The target was a response regulatory domain-containing protein from Pseudomonadota.

Target sequence: MGQFQLSSPTLVLVVEDDPILMMAMVEFVENAGCEPVEAYTVREAIEILETRTDIRTVFTDLDMRGSTAGMQMAVTIRDRWPPIELVMISSQPWDASQIPARGVVLGKPFDRRRIVAAIRKFAV

Starting nanobody, numbered sequentially rather than by an antibody scheme: QLQLVESGGGLVQAGGSLRLSCTASGSAFIMGWFRQGPGKEREFVAVILPESGRTYYVDSVKGRFTISRDNAKNTLYLQMNSLKSEDTAVYYCAAQRLFSNEFDYWGKGTRVTVSS

Co-folded model of the target and the binder:
């Protein structure tokens, strides 16, 4: 039969150390029409990015374990993989100079539709 | 302001069943059950997501407890089967705002006592 177009799934790396929040974040990625790739630690996330070239978007919680680990990871990703877009969740305000410029930081009030839309914008 | 009211607790013999209910005054994102046994810290039991109905359970209750939710009635349920004495606790309904690192809303609890 004639030619048809297949698109590769759009992959979004999801980084979250809390399994309950990971479950919710995976659902947002799926609702955006994307395929989640899960990483529960910063080390796991970096290892995935070192071995994969088909990830263009990272969805992460900057408040992981109540520490600066999420922000440190975001800076590392920006430095090592500058084309990657970051969709970042934060419950606290961050100085714009501290945050990598590529992507978006989503803060309070959190809204499911806004989060899904942000993922679509940067992944599709 | 979201209000959560539990019901269904009571005294039951080991091996028995109870169904807990929690009525919410409005909708919430993540809802779940926690429990606090005598002299113990409050511990997670189960959660359920509103749209997909995905669930997550602590290992000690898997296969025995089933969480469910009726979104039209804003009601959360916990079906507890094959109850054991270690399930004795005050059971709390809880709700979490999106991306909070903690559950923000709590009921007053309902007591479950499992006799041997």
């Amino acid at each position: 039969m004639g030619q048809f177009q297949l698109s590769s799934p759009t992959l979004v790396l999801v980084v979250e150390d809390d399994p309950i929040l990971m479950m919710a974040m995976v659902e947002f990625v799926e609702n955006a029409g994307c395929e989640p790739v899960e990483a529960y630690t910063v080390r796991e996330a970096i290892e995935i990015l070192e071995t994969r070239t088909d990830i263009r978007t990272v969805f992460t919680d900057l408040d992981m374990r109540g520490s600066t680990a999420g922000m440190q990871m975001a800076v590392t990703i920006r430095d090592r993989w500058p084309p990657i877009e970051l969709v970042m969740i934060s419950s606290q305000p961050w100085d714009a100079s501290q945050i990598p410029a590529r992507g978006v930081v989503l803060g309070k009030p959190f809204d499911r539709r806004r989060i899904v839309a942000a993922i679509r914008k940067f992944a599709v | 302001q979201l209000q959560l009211v539990e019901s269904g607790g009571g005294l039951v013999q080991a091996g028995g069943s109870l169904r807990l209910s929690c009525t919410a005054s409005g909708s919430a994102f993540i809802m779940g059950w926690f429990r606090q046994g005598p002299g113990k810290e409050r511990e997670f039991v189960a959660v359920i997501l509103p749209e997909s109905g995905r669930t997550y359970y602590v290992d000690s209750v898997k296969g025995r407890f089933t969480i469910s939710r009726d979104n039209a009635k804003n009601t959360l349920y916990l079906q507890m089967n094959s109850l054991k004495s270690e399930d004795t606790a005050v059971y709390y309904c809880a709700a979490q705002r999106l991306f909070s690192n903690e559950f923000d809303y709590w009921g007053k609890g309902t007591r479950v006592t499992v006799s041997s």

All structures and binding changes described here were predicted by computation, and none was observed in an experiment.

The first design carried E51D in the binder's CDR2 loop, where E51 formed a salt bridge with target R112 but lay near the like charge of target E27. After E51D, the binder showed about the same predicted affinity as the starting nanobody, which remained the working design. Aspartate kept both charged neighbours, and binder S52 added a backbone hydrogen bond to target E27. Shortening the acid apparently left attraction and repulsion in much the same balance.

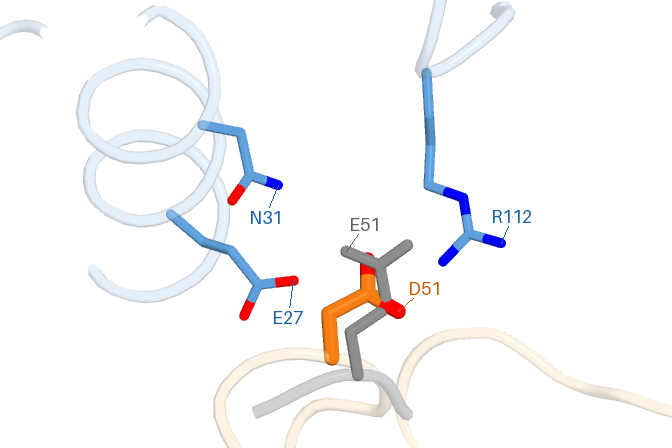
E51D beside target E27, N31 and R112, with the old side chain gray, the new one orange and target residues blue. These views use one predicted model apiece and draw its polar contacts as dashes; the text follows the consensus of the predictions, so the two can differ.

F99Y added a hydroxyl to a CDR3 ring that lay against target M25, F28, I89, F110 and I115. Binding was predicted to improve, and this became the working design. Tyrosine shifted toward target P109, D111 and R112, retained F28 and F110, and hydrogen-bonded to the R112 backbone, while binder N101 gained a hydrogen bond to target K108. These polar gains may have outweighed the packing lost by binder F29, I30 and L98.

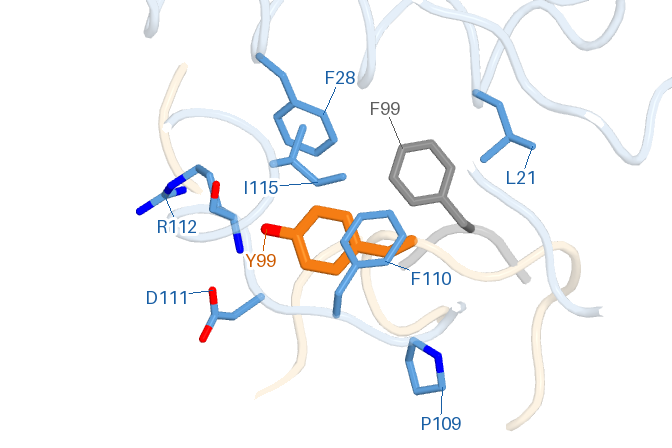
F99Y with target F28, P109, F110, D111 and R112.

S52D replaced a CDR2 serine that hydrogen-bonded to E27 on a target helix. With S52D, the modelled complex seemed far more loosely bound, and the serine stayed. The binder could not be placed reliably, so no new contacts could be read. Exchanging a hydrogen-bond donor for a carboxylate beside a glutamate plausibly turned attraction into repulsion.

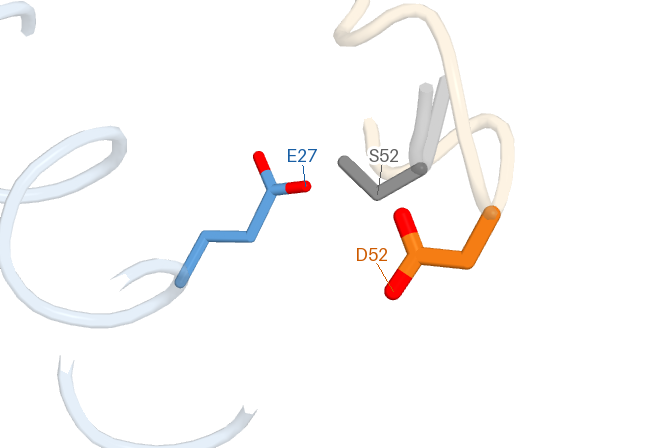
S52D beside target E27.

Y56W enlarged a ring at the end of CDR2 that rested on target P19 and M23. For this variant, the interface was predicted to bind far worse, and the substitution was dropped. No dependable binding geometry emerged. The larger indole may have fitted poorly against this helical surface.

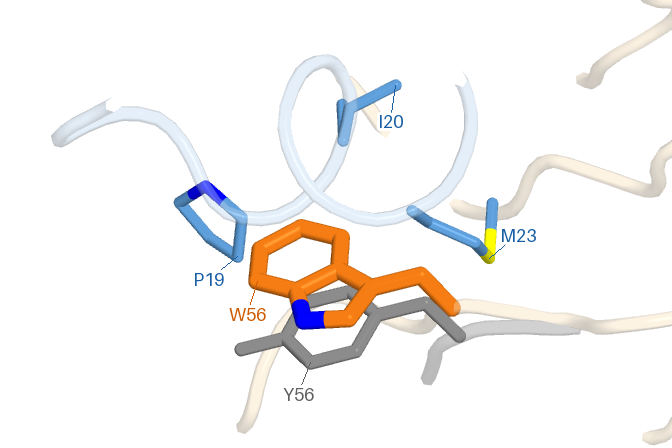
Y56W with target P19, I20 and M23.

R54E+Y99F reversed the charge of a CDR2 arginine that touched target M23 and paired with target E30, and restored phenylalanine where tyrosine bonded to the target R112 backbone. As far as predicted binding went, the pair was highly detrimental and was discarded. The binder's placement became uncertain. Because Y99F alone would merely have restored the starting nanobody, the likely culprit was the new glutamate facing target E30.

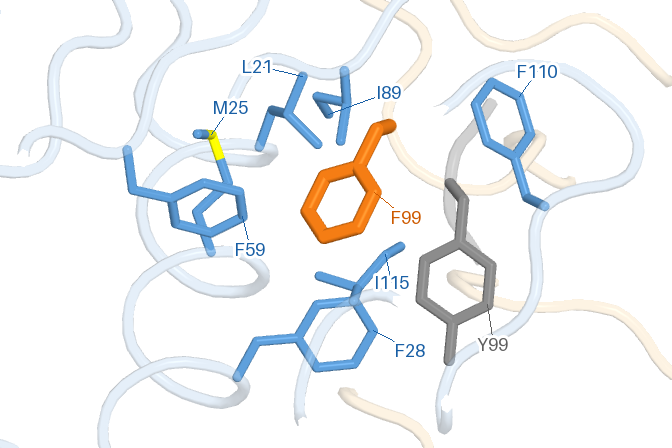
Y99F with target M25, F28, I89 and F110.

Y99F+N101S joined the same reversion to a shortening of CDR3 residue N101, which hydrogen-bonded to target D63 and K108. After these substitutions, the binder showed a loss in predicted affinity, and neither was kept. F99 returned to the hydrophobic patch around target M25 and I89, while S101 found no lasting partner. Packing recovered by binder F29, I30 and L98 apparently did not repay the missing hydrogen bonds.

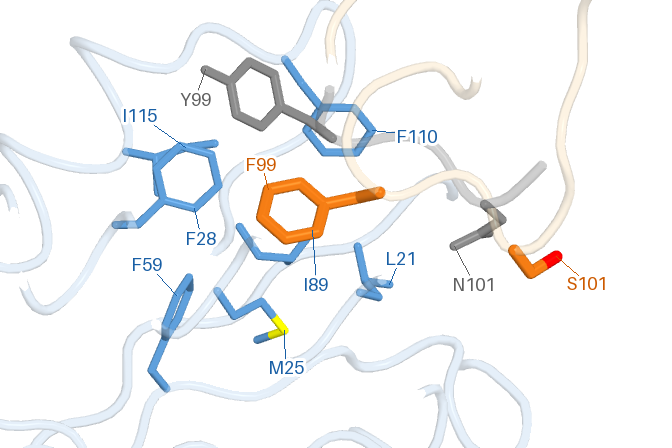
Y99F+N101S with target L21, M25, F28, I89 and F110.

I30H altered a CDR1 isoleucine that only grazed target A24. The prediction was for greatly weakened binding, so isoleucine remained. The variant had no well-defined position on the target. So slight an original contact did not explain the loss, although a polar ring may have suited this nonpolar neighbourhood, or the loop itself, poorly.

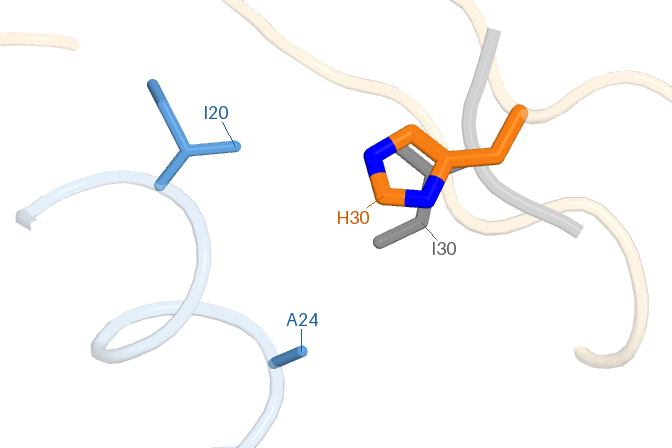
I30H beside target I20 and A24.

S52V+R54W replaced the serine bonded to target E27 and the arginine that met target M23 and E30. With both substitutions, the computed complex seemed much more loosely bound, and the working design stood. No trustworthy arrangement was found. Hydrophobic side chains presumably left the target's glutamates without polar partners, though the two effects could not be separated.

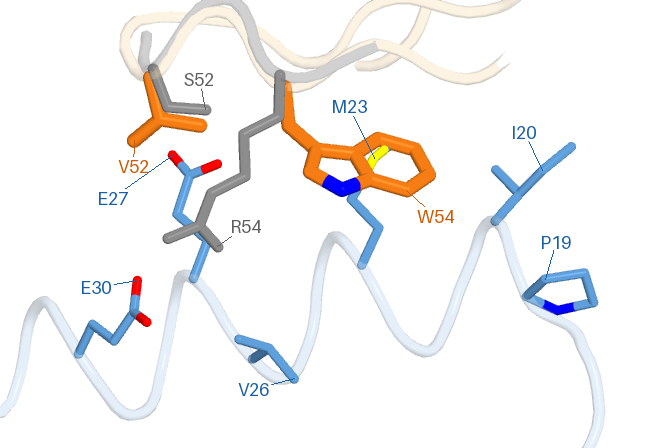
S52V+R54W laid onto the working design's pose, with target M23, E27 and E30.

R54K kept the positive charge at the position that touched target M23 and formed a salt bridge with target E30. The lysine variant was predicted to bind far worse and was set aside. Its contacts could not be established. Charge alone thus seemed insufficient, and arginine's reach or its flat guanidinium group, rich in hydrogen-bond donors, may have mattered.

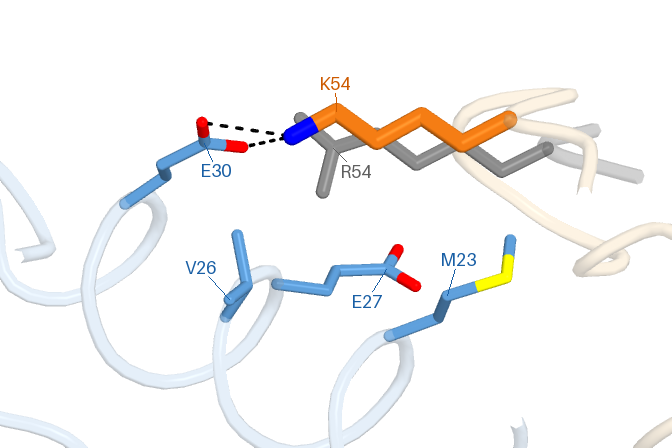
R54K with target M23, V26, E27 and E30.

E51Q+Y56V neutralised the acid paired with target R112 and removed the ring lying on target P19 and M23. In terms of modelled binding, the combination was detrimental, and it was not carried forward. Q51 held target R112 by a hydrogen bond in place of a salt bridge, and V56 reached only target M23. Either the weaker electrostatics or the smaller packing surface could have been responsible.

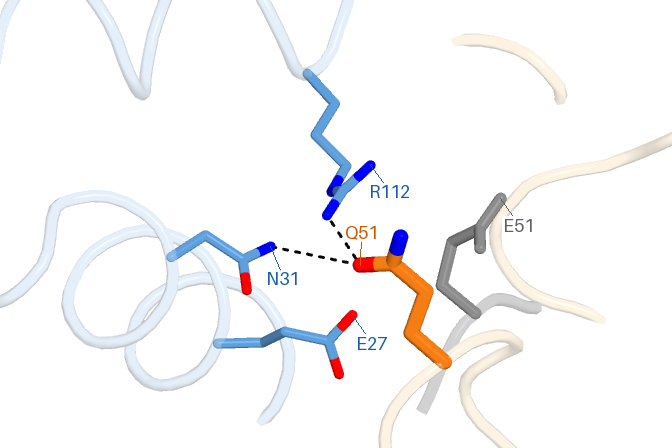
E51Q with target E27, N31 and R112.

L98Y+N101H changed a CDR3 leucine that brushed target P109 and F110, along with the asparagine bonded to target D63 and K108. After this pair, predicted affinity was roughly level with that of the working design, which was retained. Y98 leaned on target P109, while H101 touched target L21, D61 and D63 and hydrogen-bonded to D61. Binder F29 also regained target A24. The new interactions appeared to be worth about as much as those surrendered.

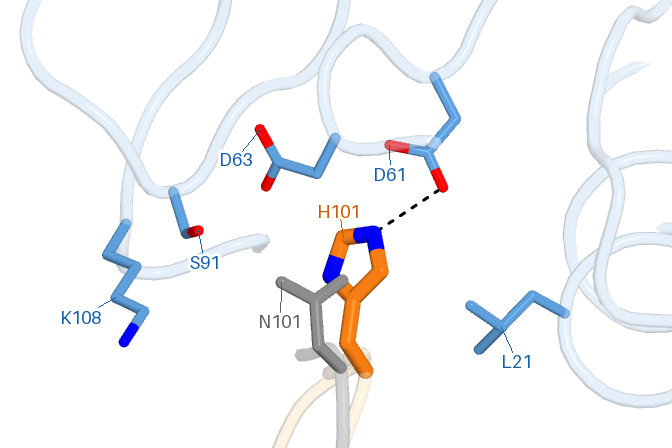
N101H with target L21, D61, D63 and K108.

L49N+R54S put small polar residues in place of a CDR2 leucine spanning target M23, A24 and E27 and the arginine paired with target E30. Binding was computed to weaken sharply, and both were rejected. The binder had no clear orientation on the target. Losing hydrophobic cover, the salt bridge or both could have undermined its hold on the helix.

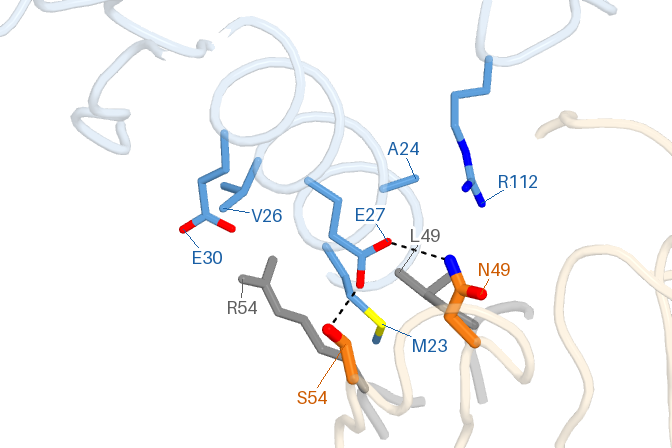
L49N+R54S with target M23, A24, E27 and E30.

F29I changed a CDR1 phenylalanine that had no persistent target contact in the working design. With F29I, the predicted complex seemed far more tightly bound, and it became the working design. I29 settled against target F28, D111 and R112, binder I30 regained target I20, and binder E51 gave up its salt bridge to target R112 while coming against target E27. The smaller, branched side chain probably let the surrounding interface seat more closely.

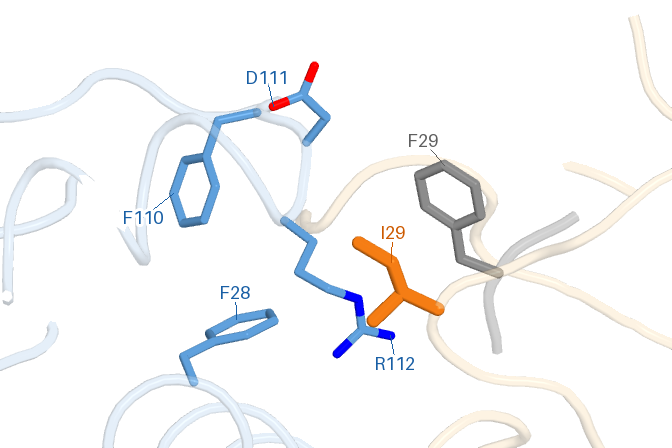
F29I with target F28, F110, D111 and R112.

Y99F was then made alone. Tyrosine now lay among target L21, A24, M25, F28, I89, K108 and F110, with a backbone-to-backbone hydrogen bond to F110. For the Y99F variant, the interface was expected to bind far worse, so tyrosine stayed. Phenylalanine kept most of the packing but lost target K108 and the backbone bond, and binder I29 and E51 lost contacts too. Since that bond did not involve the hydroxyl, its benefit was probably indirect, through the positioning of ring and loop.

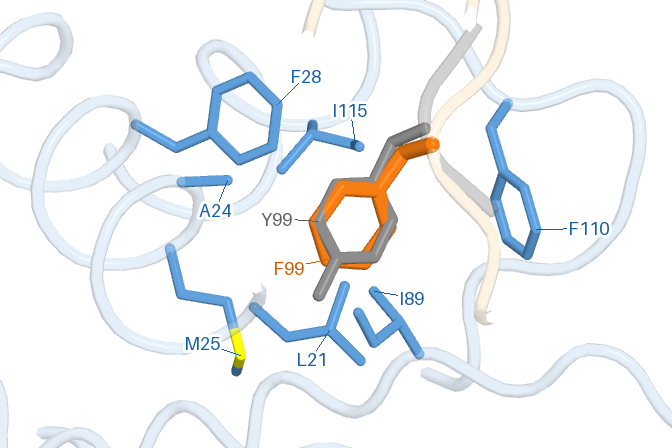
Y99F among target L21, A24, M25, F28, I89 and F110.

L98D put an acid where leucine now lay along target loop residues P109, F110 and D111. As far as predicted binding was concerned, L98D was strongly detrimental, and leucine was kept. Aspartate scarcely reached target P109, binder I29 lost target F28 and D111, and binder E51 lost target E27. A short carboxylate likely offered too little nonpolar surface and may have been repelled by target D111.

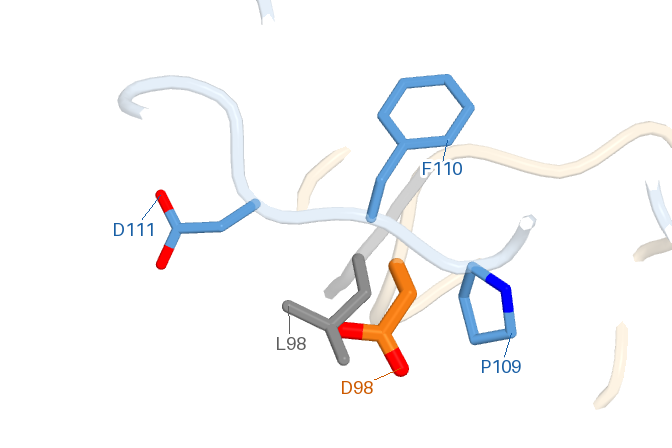
L98D beside target P109, F110 and D111.

Q96M+N101D changed a CDR3 glutamine that skimmed target L21 and the asparagine bonded to target D63 and K108. After these substitutions, the binder showed a gain in predicted affinity, and both entered the working design. M96 packed against target L21, and D101 formed a salt bridge with target K108. Together these apparently outweighed the nearness of D101 to acidic target D61 and D63, and the lost contact between binder I29 and target D111. Neither substitution was tested alone.

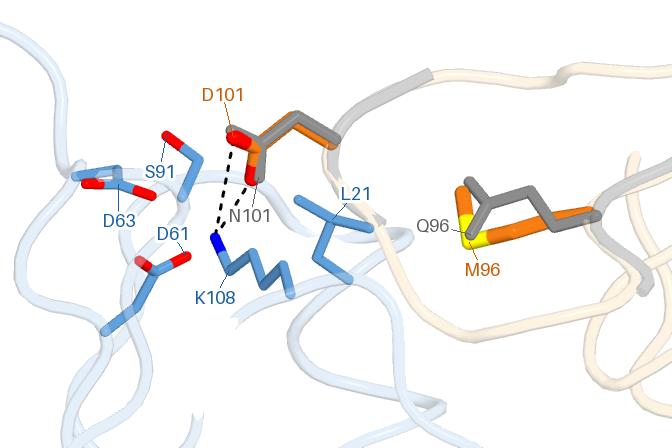
Q96M+N101D with target L21, D61, D63 and K108.

V47L+R54F enlarged a valine at the base of CDR2 that touched target I20, and replaced the arginine paired with target E30. The computed verdict was much weaker binding, and the pair was dropped. The complex could not be modelled with confidence. Crowding at position 47 was possible, but loss of the arginine would fit every other design that changed position 54.

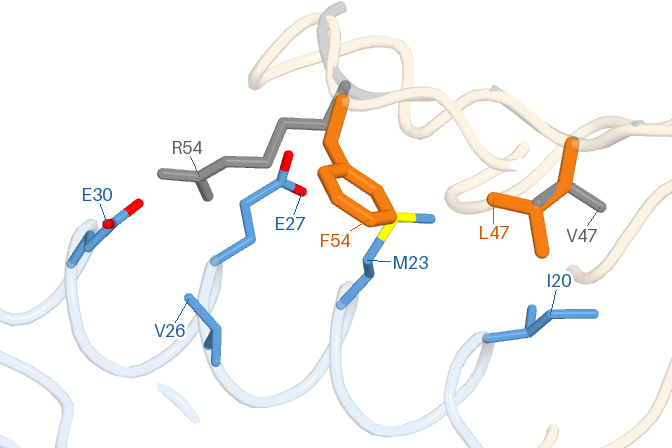
V47L+R54F laid onto the working design's pose, with target I20, M23 and E30.

L49F+E51Q altered the leucine lying on target M23 and E27 and the glutamate resting against target E27 and R112. With this pair, the modelled complex seemed far looser, and the working design was unchanged. F49 met target I20, M23 and A24, and Q51 hydrogen-bonded to target N31 and R112. However, binder I30 lost target I20 and A24, and binder M96 lost target L21. The ring may have displaced its neighbours, although a contribution from Q51 could not be excluded.

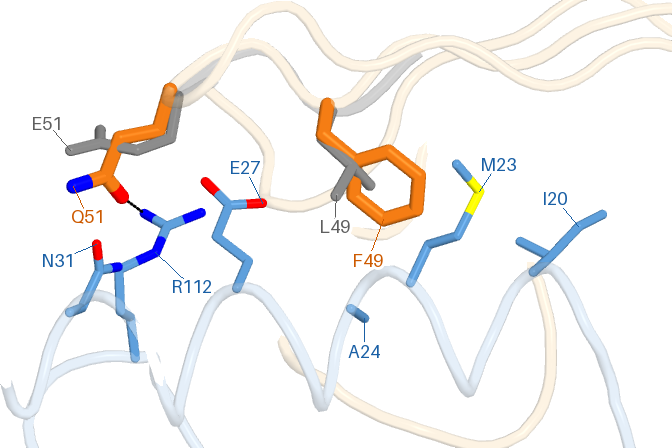
L49F+E51Q with target I20, M23, A24, E27, N31 and R112.

L49I moved the branch point of the same leucine, which contacted target M23 and E27. For the isoleucine variant, the interface was predicted to bind worse, and leucine remained. I49 kept both contacts and added target A24, and binder I29 regained target D111, but binder S52 lost its backbone hydrogen bond to target E27. Branching nearer the main chain may have disturbed CDR2 enough to outweigh the added packing.

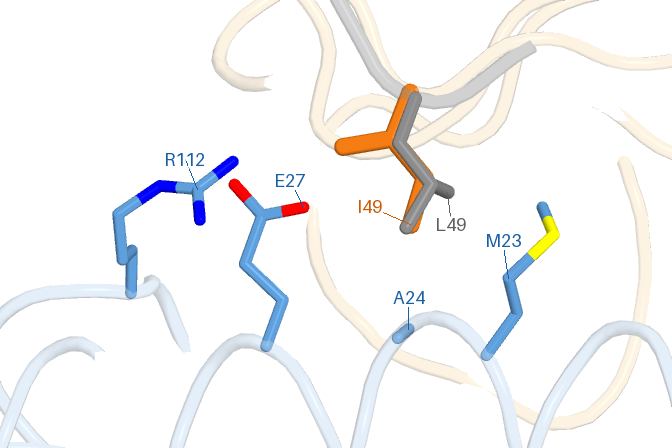
L49I with target M23, A24 and E27.

The best design overall carried F29I+Q96M+F99Y+N101D. Its interface was modelled with confidence, and it was predicted to bind far better than the starting nanobody.

Final sequence: QLQLVESGGGLVQAGGSLRLSCTASGSAIIMGWFRQGPGKEREFVAVILPESGRTYYVDSVKGRFTISRDNAKNTLYLQMNSLKSEDTAVYYCAAMRLYSDEFDYWGKGTRVTVSS

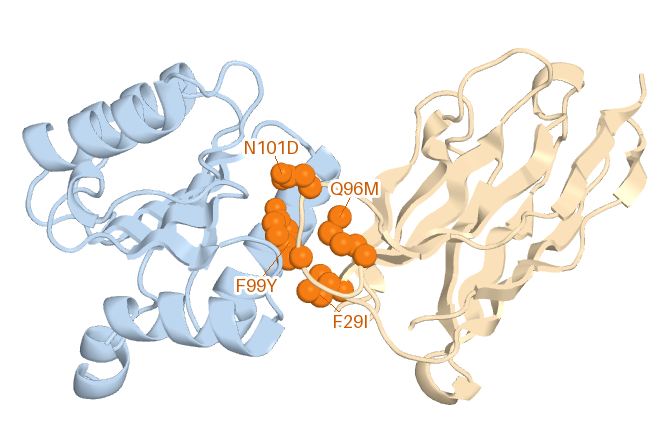
The whole final complex, with the target pale blue, the binder pale orange and side chains that differ from the start as orange spheres.

The predictions favored a binder that covered the target's hydrophobic surface and met the charges around it. In CDR3, this meant tyrosine rather than phenylalanine at 99, among target M25, F28, I89 and F110, and leucine at 98 along the adjoining target loop. Methionine at 96 and aspartate at 101 were favored as a pair, facing target L21 and K108. In CDR1, isoleucine suited both position 29, against target F28, and position 30, against target I20 and A24.

Along the target helix, the predictions favored keeping binder F44 and V47 on target I20, binder L49 and Y56 around target M23, and binder S52 and R54 as polar partners for target E27 and E30. Binder position 51 accepted either acid when tested in the starting nanobody. The predictions disfavored acids at binder positions 52 and 98, histidine at 30, tryptophan at 56, and every design that replaced L49 or R54, even with residues as similar as isoleucine and lysine.